Mutating a helical minibinder against a fungal profilin

The target was profilin from a fungus of the order Boletales, a member of a family of small actin-binding proteins. The site lay across the helices near the two ends of its chain, together with adjoining loop residues.

Target sequence: MSWQVYVDSNLVGTGKVARAAILGQKGGVWAASAGFTLTPEEQKAITAAFGNLGATQASGVRLAGQKFFVTRTDEVDSVIHGRKQNDGCTIVKTKQAILVTEYDAPTQAQESFTVVDGLAKYLRSVGY

Starting binder sequence: SLEEELAILKERQREKGLKINDMMIEFMKLPGPKGESKDPKAEKKRQKAIDKIEKALADAEKDLKKLRKVERKLEKAEKKAASQ

Here is the predicted structure of the unmutated complex.
């Protein structure tokens, strides 16, 4: 089973996620949807963001050149929610990985989160 | 037509993706290693759920390969029509 199947089937394939990448917490892009390219600086910032969610909420996040305002963080579940107008992002840290996802209007934040959260919890439970 | 076949494959992929997500959510309701019982029946049920999810992921991967083949054929046909 490849990490790309999680991106292409369980994230983008559901129709609830427009673009996604899975990062290793020790570095590296394990998988990414076509055309969704995070710069090394963006990857480093995403990894560091979970070390200070308050600062992250104040500064926002940049994904593939686009700035998102961080609207909510969840320290217990390691989630960052961001918005850019009617589009948004959901970033979730697991034990070994970080799921970096975006959704576009008309997809709602909650319906996209349900998909991302489901995958994240499954990965944690099986050791990732 | 290729367009009709692509639409069918995309809808099937969407349905499978959402179904696998539901399976993952239901899996999290089972007793598990996070302080849950070490009952052999509970562990067998947990492993069966993991096996079902893994099989569904493998089936989805096969469907993704079919979908990508159709996408390549459609792209080739569109380029040929545009060059005429």
């Amino acid at each position: 089973m490849s990490w790309q199947v999680y991106v292409d089937s369980n994230l983008v394939g559901t129709g609830k996620v427009a673009r996604a990448a899975i990062l290793g917490q020790k570095g590296g892009v394990w998988a990414a949807s076509a055309g969704f390219t995070l710069t090394p600086e963006e990857q480093k910032a995403i990894t560091a963001a979970f070390g200070n969610l308050g600062a992250t909420q104040a500064s926002g996040v940049r994904l593939a050149g686009q700035k998102f305002f961080v609207t909510r963080t969840d320290e217990v579940d390691s989630v960052i929610h961001g918005r850019k107008q009617n589009d948004g992002c959901t970033i979730v840290k697991t034990k070994q990985a970080i799921l970096v996802t975006e959704y576009d209007a008309p997809t709602q934040a909650q319906e996209s989160f349900t998909v991302v959260d489901g995958l994240a919890k499954y990965l944690r439970s099986v050791g990732y | 037509s290729l367009e009709e076949e692509l639409a069918i494959l995309k809808e099937r992929q969407r349905e499978k993706g959402l179904k696998i997500n539901d399976m993952m959510i239901e899996f999290m309701k089972l007793p598990g290693p996070k302080g849950e019982s070490k009952d052999p029946k509970a562990e067998k049920k947990r492993q069966k759920a993991i096996d079902k999810i893994e099989k569904a992921l493998a089936d989805a991967e096969k469907d993704l390969k079919k979908l990508r083949k159709v996408e390549r054929k459609l792209e080739k046909a569109e380029k040929k029509a545009a060059s005429q």

One side of the site ran from target Met1 to Lys16 and the other from Thr114 to Val126. The 84-residue binder faced this surface with two helices. Each step below mutated the template, meaning the best design so far, and was judged against it. All structures and outcomes came from computation, not from experiment.

Step 1. Introducing Leu18→Ile/Ile50→Val into the binder sharply lowered its predicted affinity. In the template, Leu18 on the first helix rested against target Thr14 and Lys16, and Ile50 on the second met target Val126. The variant could not be placed reliably on the target. Moving a branch point and removing a carbon are modest changes, but either may have spoiled a close fit.

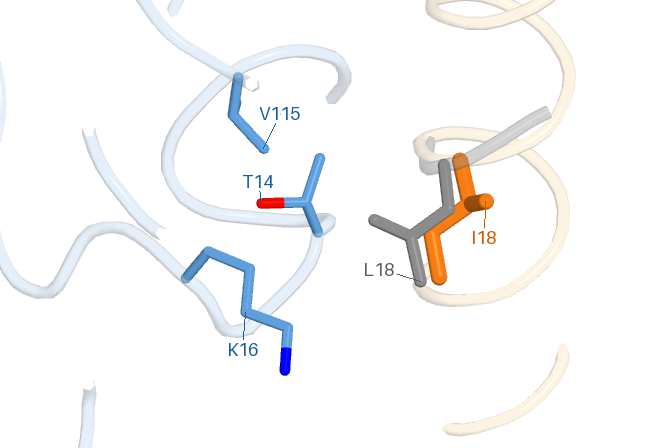
Leu18→Ile is shown near target Thr14, Lys16 and Val115, with the old side chain gray, the new one orange and target residues blue. Dashes in these pictures mark polar contacts in a single prediction; the text follows the consensus of the predictions, so the two can differ.

Step 2. Against the target, the Asn21→Thr/Met24→Phe form was predicted to perform better than the template. On the first helix, Thr21 kept the contact with target Val115 but gave up asparagine's hydrogen bond to its backbone. Phe24 retained methionine's contacts with target Leu119 and Tyr122 and added Asn10 and Gly118. The compact threonine or the broad ring may have fitted better, though their effects were not separated. Both mutations were carried forward.

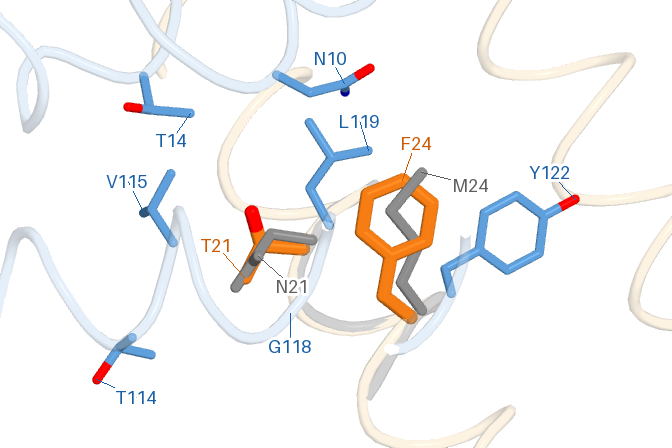
Asn21→Thr/Met24→Phe is shown with target Asn10, Val115, Gly118, Leu119 and Tyr122.

Step 3. Checked in silico, Arg14→Lys/Leu64→Met looked like a major downgrade. Lys14 still lay against target Thr14 but lacked the backbone hydrogen bond that Arg14 made with target Gly13. Met64, like leucine, touched target Asp8, while binder Leu18 lost contact with target Lys16. These small shifts did not clearly explain so large a drop.

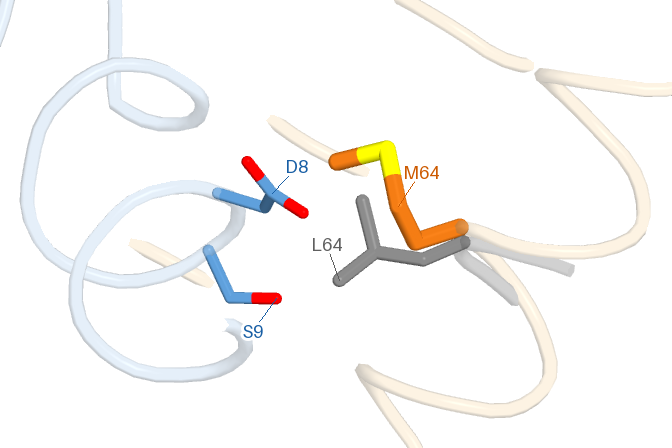
Leu64→Met is shown beside target Asp8 and Ser9.

Step 4. Introducing Met28→Glu/Glu54→Ile greatly reduced the computed affinity. Glu28 stayed against target Lys121 and added a salt bridge to it. On the second helix, Ile54 lost glutamate's hydrogen bond to target Tyr122 and found no lasting contact in its place. Exposed salt bridges often gain little over solvation by water, so this one may have been poor compensation.

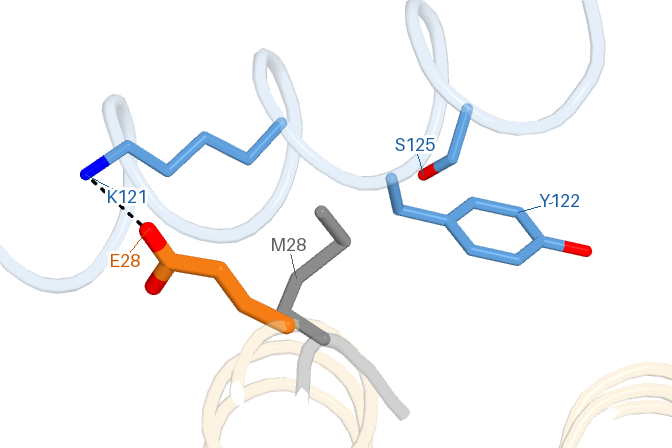
Met28→Glu is shown near target Lys121, Tyr122 and Ser125.

Step 5. The Arg14→His/Ile53→Leu form performed far worse than the template in the prediction. His14 hydrogen-bonded to the backbone of target Gly13 and Thr14 but no longer packed against the latter, while Leu53 preserved the contact with target Tyr122. Binder Gln13 moved its hydrogen bond from target Ser9 to the Asp8 backbone, binder Phe27 reached target Ser125, and binder Leu18 left target Lys16. The new contacts apparently did not amount to a better fit.

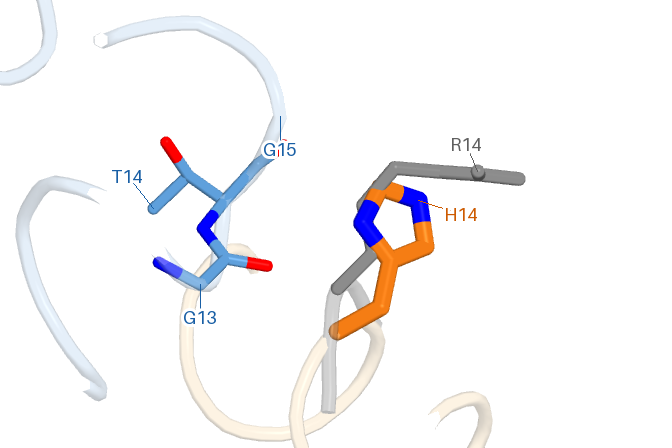
Arg14→His is shown with target Gly13, Thr14 and Gly15.

Step 6. Modelled next, Phe27→Met/Pro33→Ala looked like an upgrade. Met27 leaned on target Tyr122 as phenylalanine had, and Ala33, in the binder's loop, grazed target Ser125 where proline had made no stable contact. A more adaptable side chain or a freer loop might have helped, but the contacts did not settle the cause. This variant became the template.

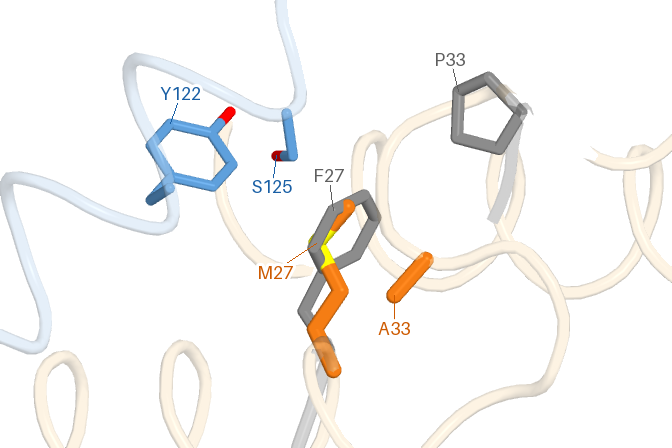
Phe27→Met/Pro33→Ala is shown beside target Tyr122 and Ser125.

Step 7. Introducing Ile20→Leu/Glu54→Ile lowered the binder's predicted affinity. Position 20 stayed marginal, brushing target Ser9 as well as Asn10, and binder Gln13 gained packing against target Gly13. Ile54 only skimmed target Tyr122 and could not accept a hydrogen bond from its hydroxyl. As in step 4, the loss of that bond was a plausible cost.

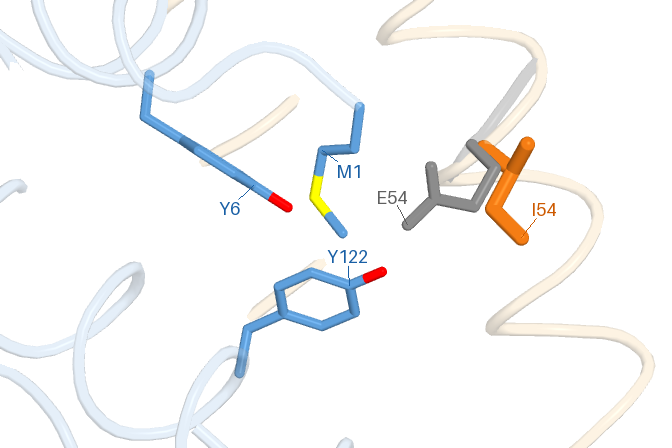
Glu54→Ile is shown near target Met1, Tyr6 and Tyr122.

Step 8. Against the target, the Thr21→His/Arg72→Lys form was computed to be on a par with the template. Threonine had touched target Thr114 and Val115, whereas histidine kept only Thr114, and binder Leu18 lost target Lys16. Neither residue at position 72 engaged the target steadily. The lost contacts seemed dispensable here, but with no gain the template was retained.

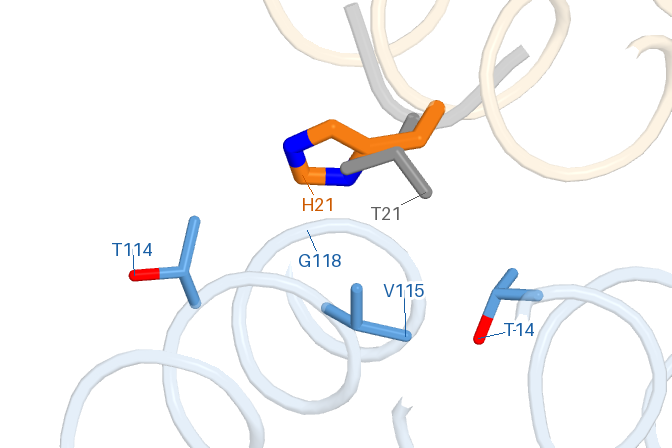
Thr21→His is shown with target Thr14, Thr114, Val115 and Gly118.

Step 9. In silico, Thr21→Lys/Ala58→Asp appeared to be a severe downgrade. No dependable model of the complex emerged. Lysine may have been too long for the place threonine occupied against target Thr114 and Val115. Alternatively, aspartate, a poor helix former, may have unsettled the second helix where Ala58 had lightly touched target Met1.

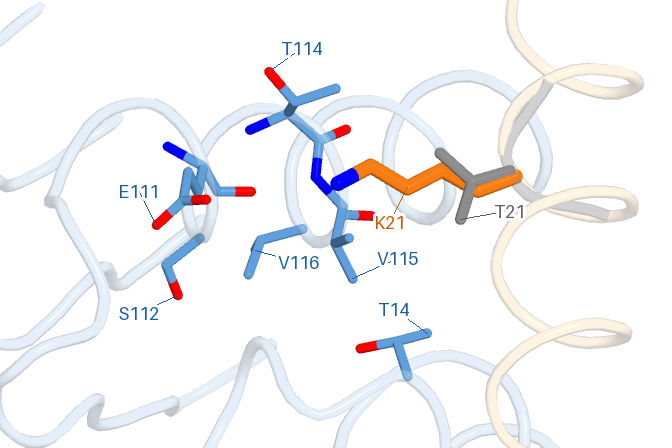
Thr21→Lys is overlaid on the template's pose near target Glu111, Thr114 and Val115.

Step 10. Introducing Gly17→Ala/Phe24→Val left the predicted affinity about the same. Ala17 settled against target Thr14, which glycine had only brushed. Val24 kept target Gly118 and Tyr122 but lost Asn10 and Leu119. Target Gly13 traded its hydrogen bond with binder Arg14 for packing with Gln13, and target Tyr122 traded binder Met27 for Leu57. Gains may have balanced losses, and neither mutation was kept.

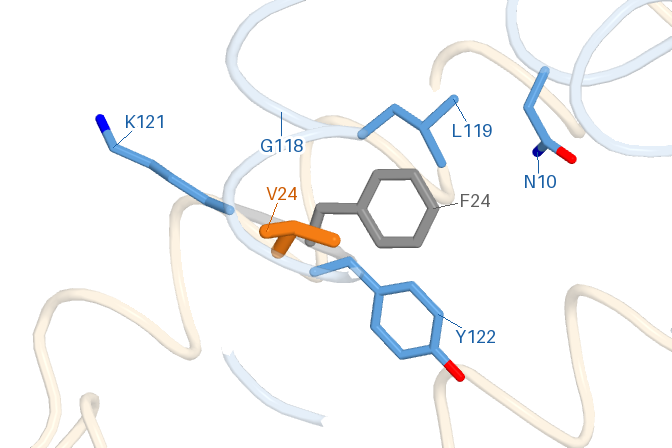
Phe24→Val is shown among target Asn10, Gly118, Leu119 and Tyr122.

Step 11. The Thr21→Arg/Ile53→Phe form was predicted to perform much worse than the template. Its placement was too uncertain for new contacts to be read. Both mutations added bulk where the template already met the target, at Thr114 and Val115 for binder position 21 and at Tyr122 for position 53, so crowding was a possible cause.

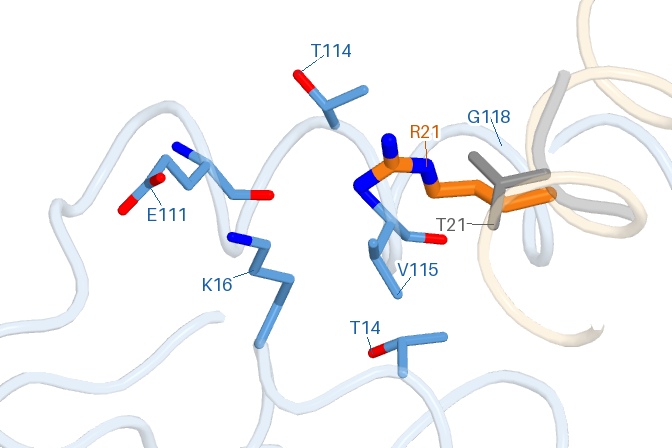
Thr21→Arg is overlaid on the template's pose near target Lys16, Glu111, Thr114 and Val115.

Step 12. Checked by computation, Ile53→Val/Glu54→Leu looked like a large downgrade. Both original residues engaged target Tyr122, one through packing and the other through a hydrogen bond. Valine offered less reach and leucine no polar group, which may have undermined both interactions, although the variant gave no trustworthy complex to confirm this.

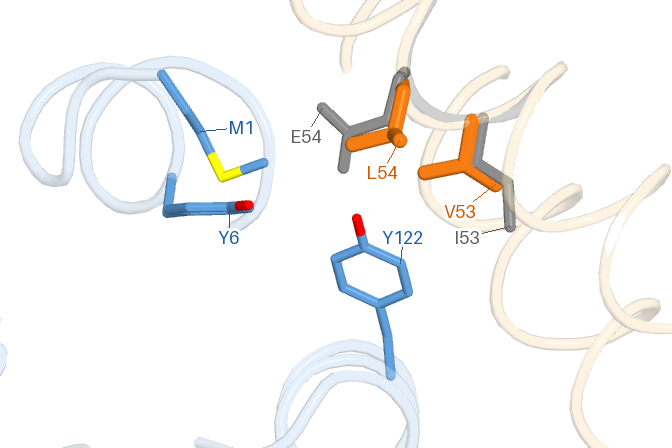
Ile53→Val/Glu54→Leu is shown with target Met1, Tyr6 and Tyr122.

Step 13. Introducing Thr21→Met/Ile50→Leu cut the expected affinity steeply. The binding arrangement was again uncertain. Methionine is long like lysine and arginine but uncharged, which suggested that length might matter beside target Thr114 and Val115. However, leucine also changed the shape of the side chain that had met target Val126, so the cause remained open.

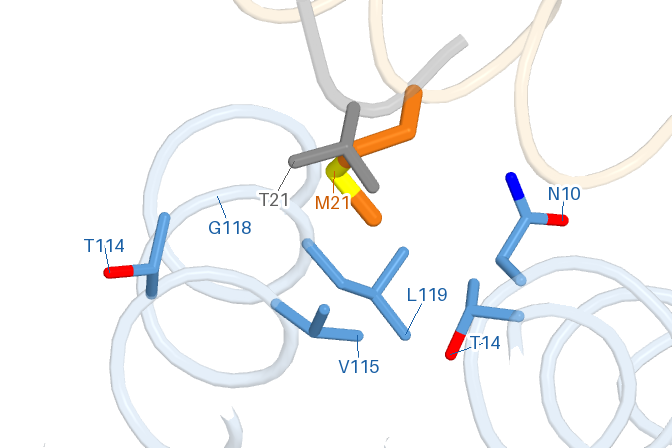
Thr21→Met is shown near target Thr14, Thr114, Val115 and Gly118.

Step 14. Against the target, the modelled Arg14→Ile/Leu18→Phe form fared far worse than the template. Arg14 and Leu18 had together covered target Gly13, Thr14 and Lys16. A beta-branched residue and a rigid ring may have followed that surface less well, but without a reliable position for the variant this stayed a conjecture.

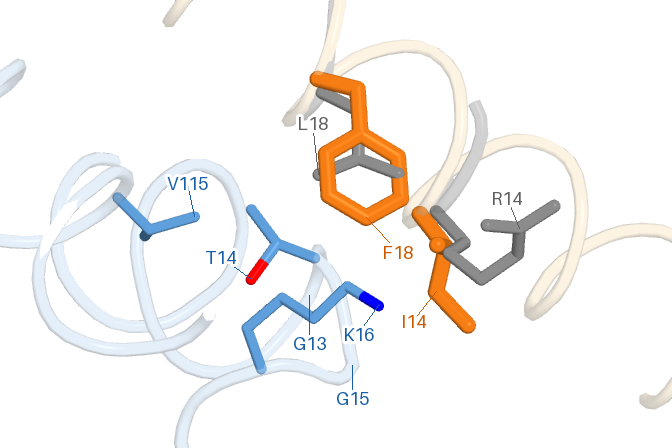
Arg14→Ile/Leu18→Phe is overlaid on the template's pose beside target Gly13, Thr14 and Lys16.

Step 15. Examined in silico, Phe24→Met/Met28→Tyr looked like a wash. Met24 held target Gly118, Leu119 and Tyr122 but not Asn10, while Tyr28 kept target Lys121 and added Arg124. Target Ser125 gained packing from binder Met27 and a hydrogen bond from the Ala33 backbone. Binder Leu57 reached target Tyr122, and binder Leu64 left target Val5. The rearrangement brought no clear benefit, so the template stood.

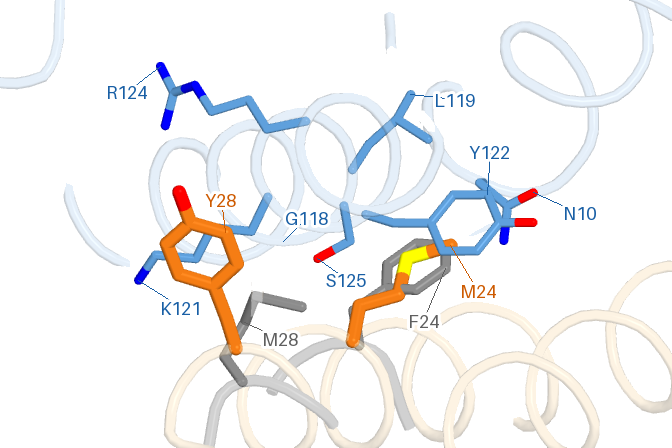
Phe24→Met/Met28→Tyr is shown with target Leu119, Lys121, Tyr122 and Arg124.

Step 16. Introducing Arg46→Gln/Ala60→Lys greatly weakened predicted binding. The variant had no well-defined place on the target. The shorter glutamine may have been unable to reproduce the hydrogen bond from Arg46 to the backbone of target Ser125, or lysine may have been too large where Ala60 just reached target Ser9.

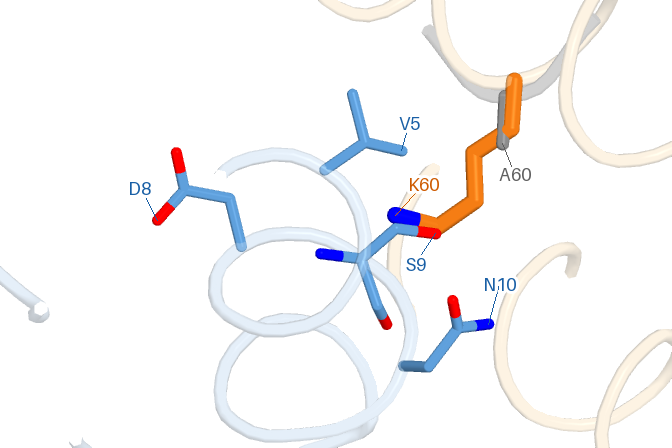
Ala60→Lys is overlaid on the template's pose near target Val5, Asp8, Ser9 and Asn10.

Step 17. The Arg14→Ile/Glu54→Arg form was computed to perform far below the template. Ile14 preserved both the backbone hydrogen bond to target Gly13 and the packing against Thr14, but Arg54 made only glancing contact with target Tyr122. Binder Leu18, Thr21 and Leu64 also lost target Lys16, Thr114 and Val5, respectively. Removing the Glu54 hydrogen bond may have loosened the wider interface, though a cost from Ile14 could not be excluded.

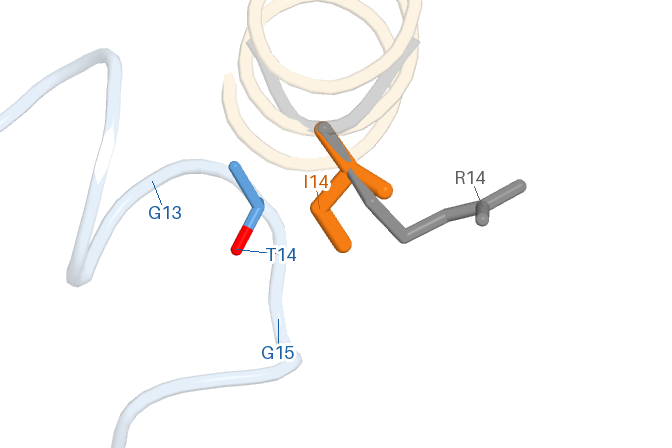
Arg14→Ile is shown beside target Gly13, Thr14 and Gly15.

Step 18. Checked in silico, Gln13→Glu/Leu18→Tyr looked like a substantial downgrade. Glu13 hydrogen-bonded to target Ser9, which glutamine had only grazed in this template, and Tyr18 kept leucine's contacts with target Thr14 and Lys16. Binder Thr21 lost target Thr114, but the contacts offered little explanation for the size of the decline.

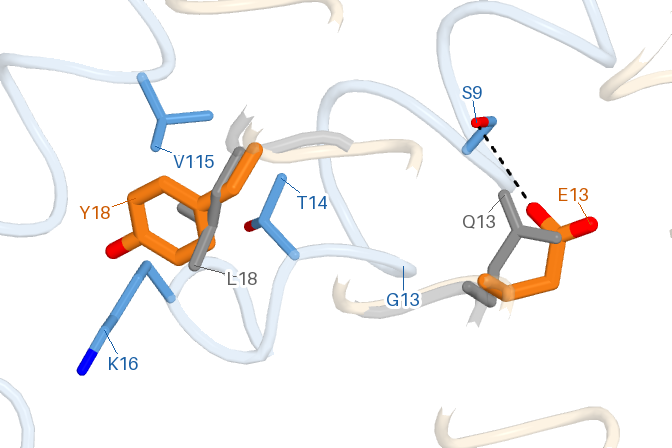
Gln13→Glu/Leu18→Tyr is shown with target Ser9, Gly13, Thr14 and Lys16.

The best design overall was the template from step 6, carrying Asn21→Thr/Met24→Phe/Phe27→Met/Pro33→Ala. It was predicted to be a far better binder than the starting design, and its interface was modelled with confidence.

Final binder sequence: SLEEELAILKERQREKGLKITDMFIEMMKLPGAKGESKDPKAEKKRQKAIDKIEKALADAEKDLKKLRKVERKLEKAEKKAASQ

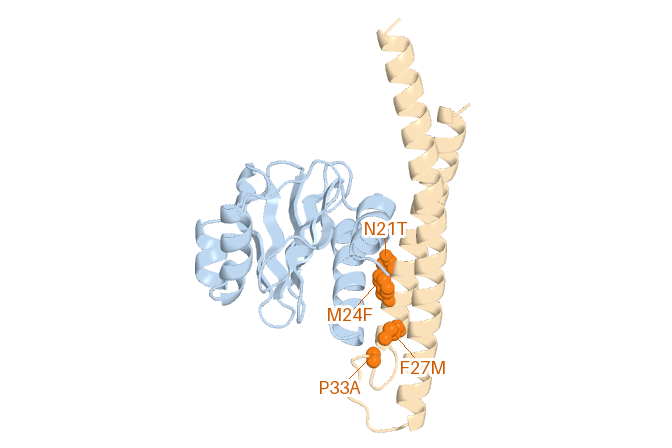
The whole final complex is shown with the target pale blue, the binder pale orange and the side chains that differ from the start as orange spheres.

Taken together, the predictions favored a binder that surrounded target Tyr122 with hydrophobic side chains at positions 24, 27 and 53 and offered it a hydrogen bond from Glu54. On the first helix, they favored Arg14 and Leu18 against the target stretch from Gly13 to Lys16, and a compact threonine at position 21 against target Thr114 and Val115. Some variation was tolerated in the pairings tried, namely histidine at binder position 21, valine or methionine at 24, and tyrosine in place of Met28 beside target Lys121.

On the second helix, the favored design used Arg46 to reach the backbone of target Ser125 and Ile50 to cover Val126. Binder Leu57, Glu61 and Leu64 lay along the target's amino-terminal segment, and binder Arg68 formed a salt bridge with target Asp8, although of these only Leu64 was ever mutated.

The predictions disfavored variants that replaced binder Arg14, Leu18, Ile50, Ile53 or Glu54, even when the exchange was conservative, and those with a long, flexible side chain at position 21. An added salt bridge or hydrogen bond did not ensure a gain. Because every step paired two mutations, these preferences were inferences from recurring patterns, and no single mutation's effect was isolated.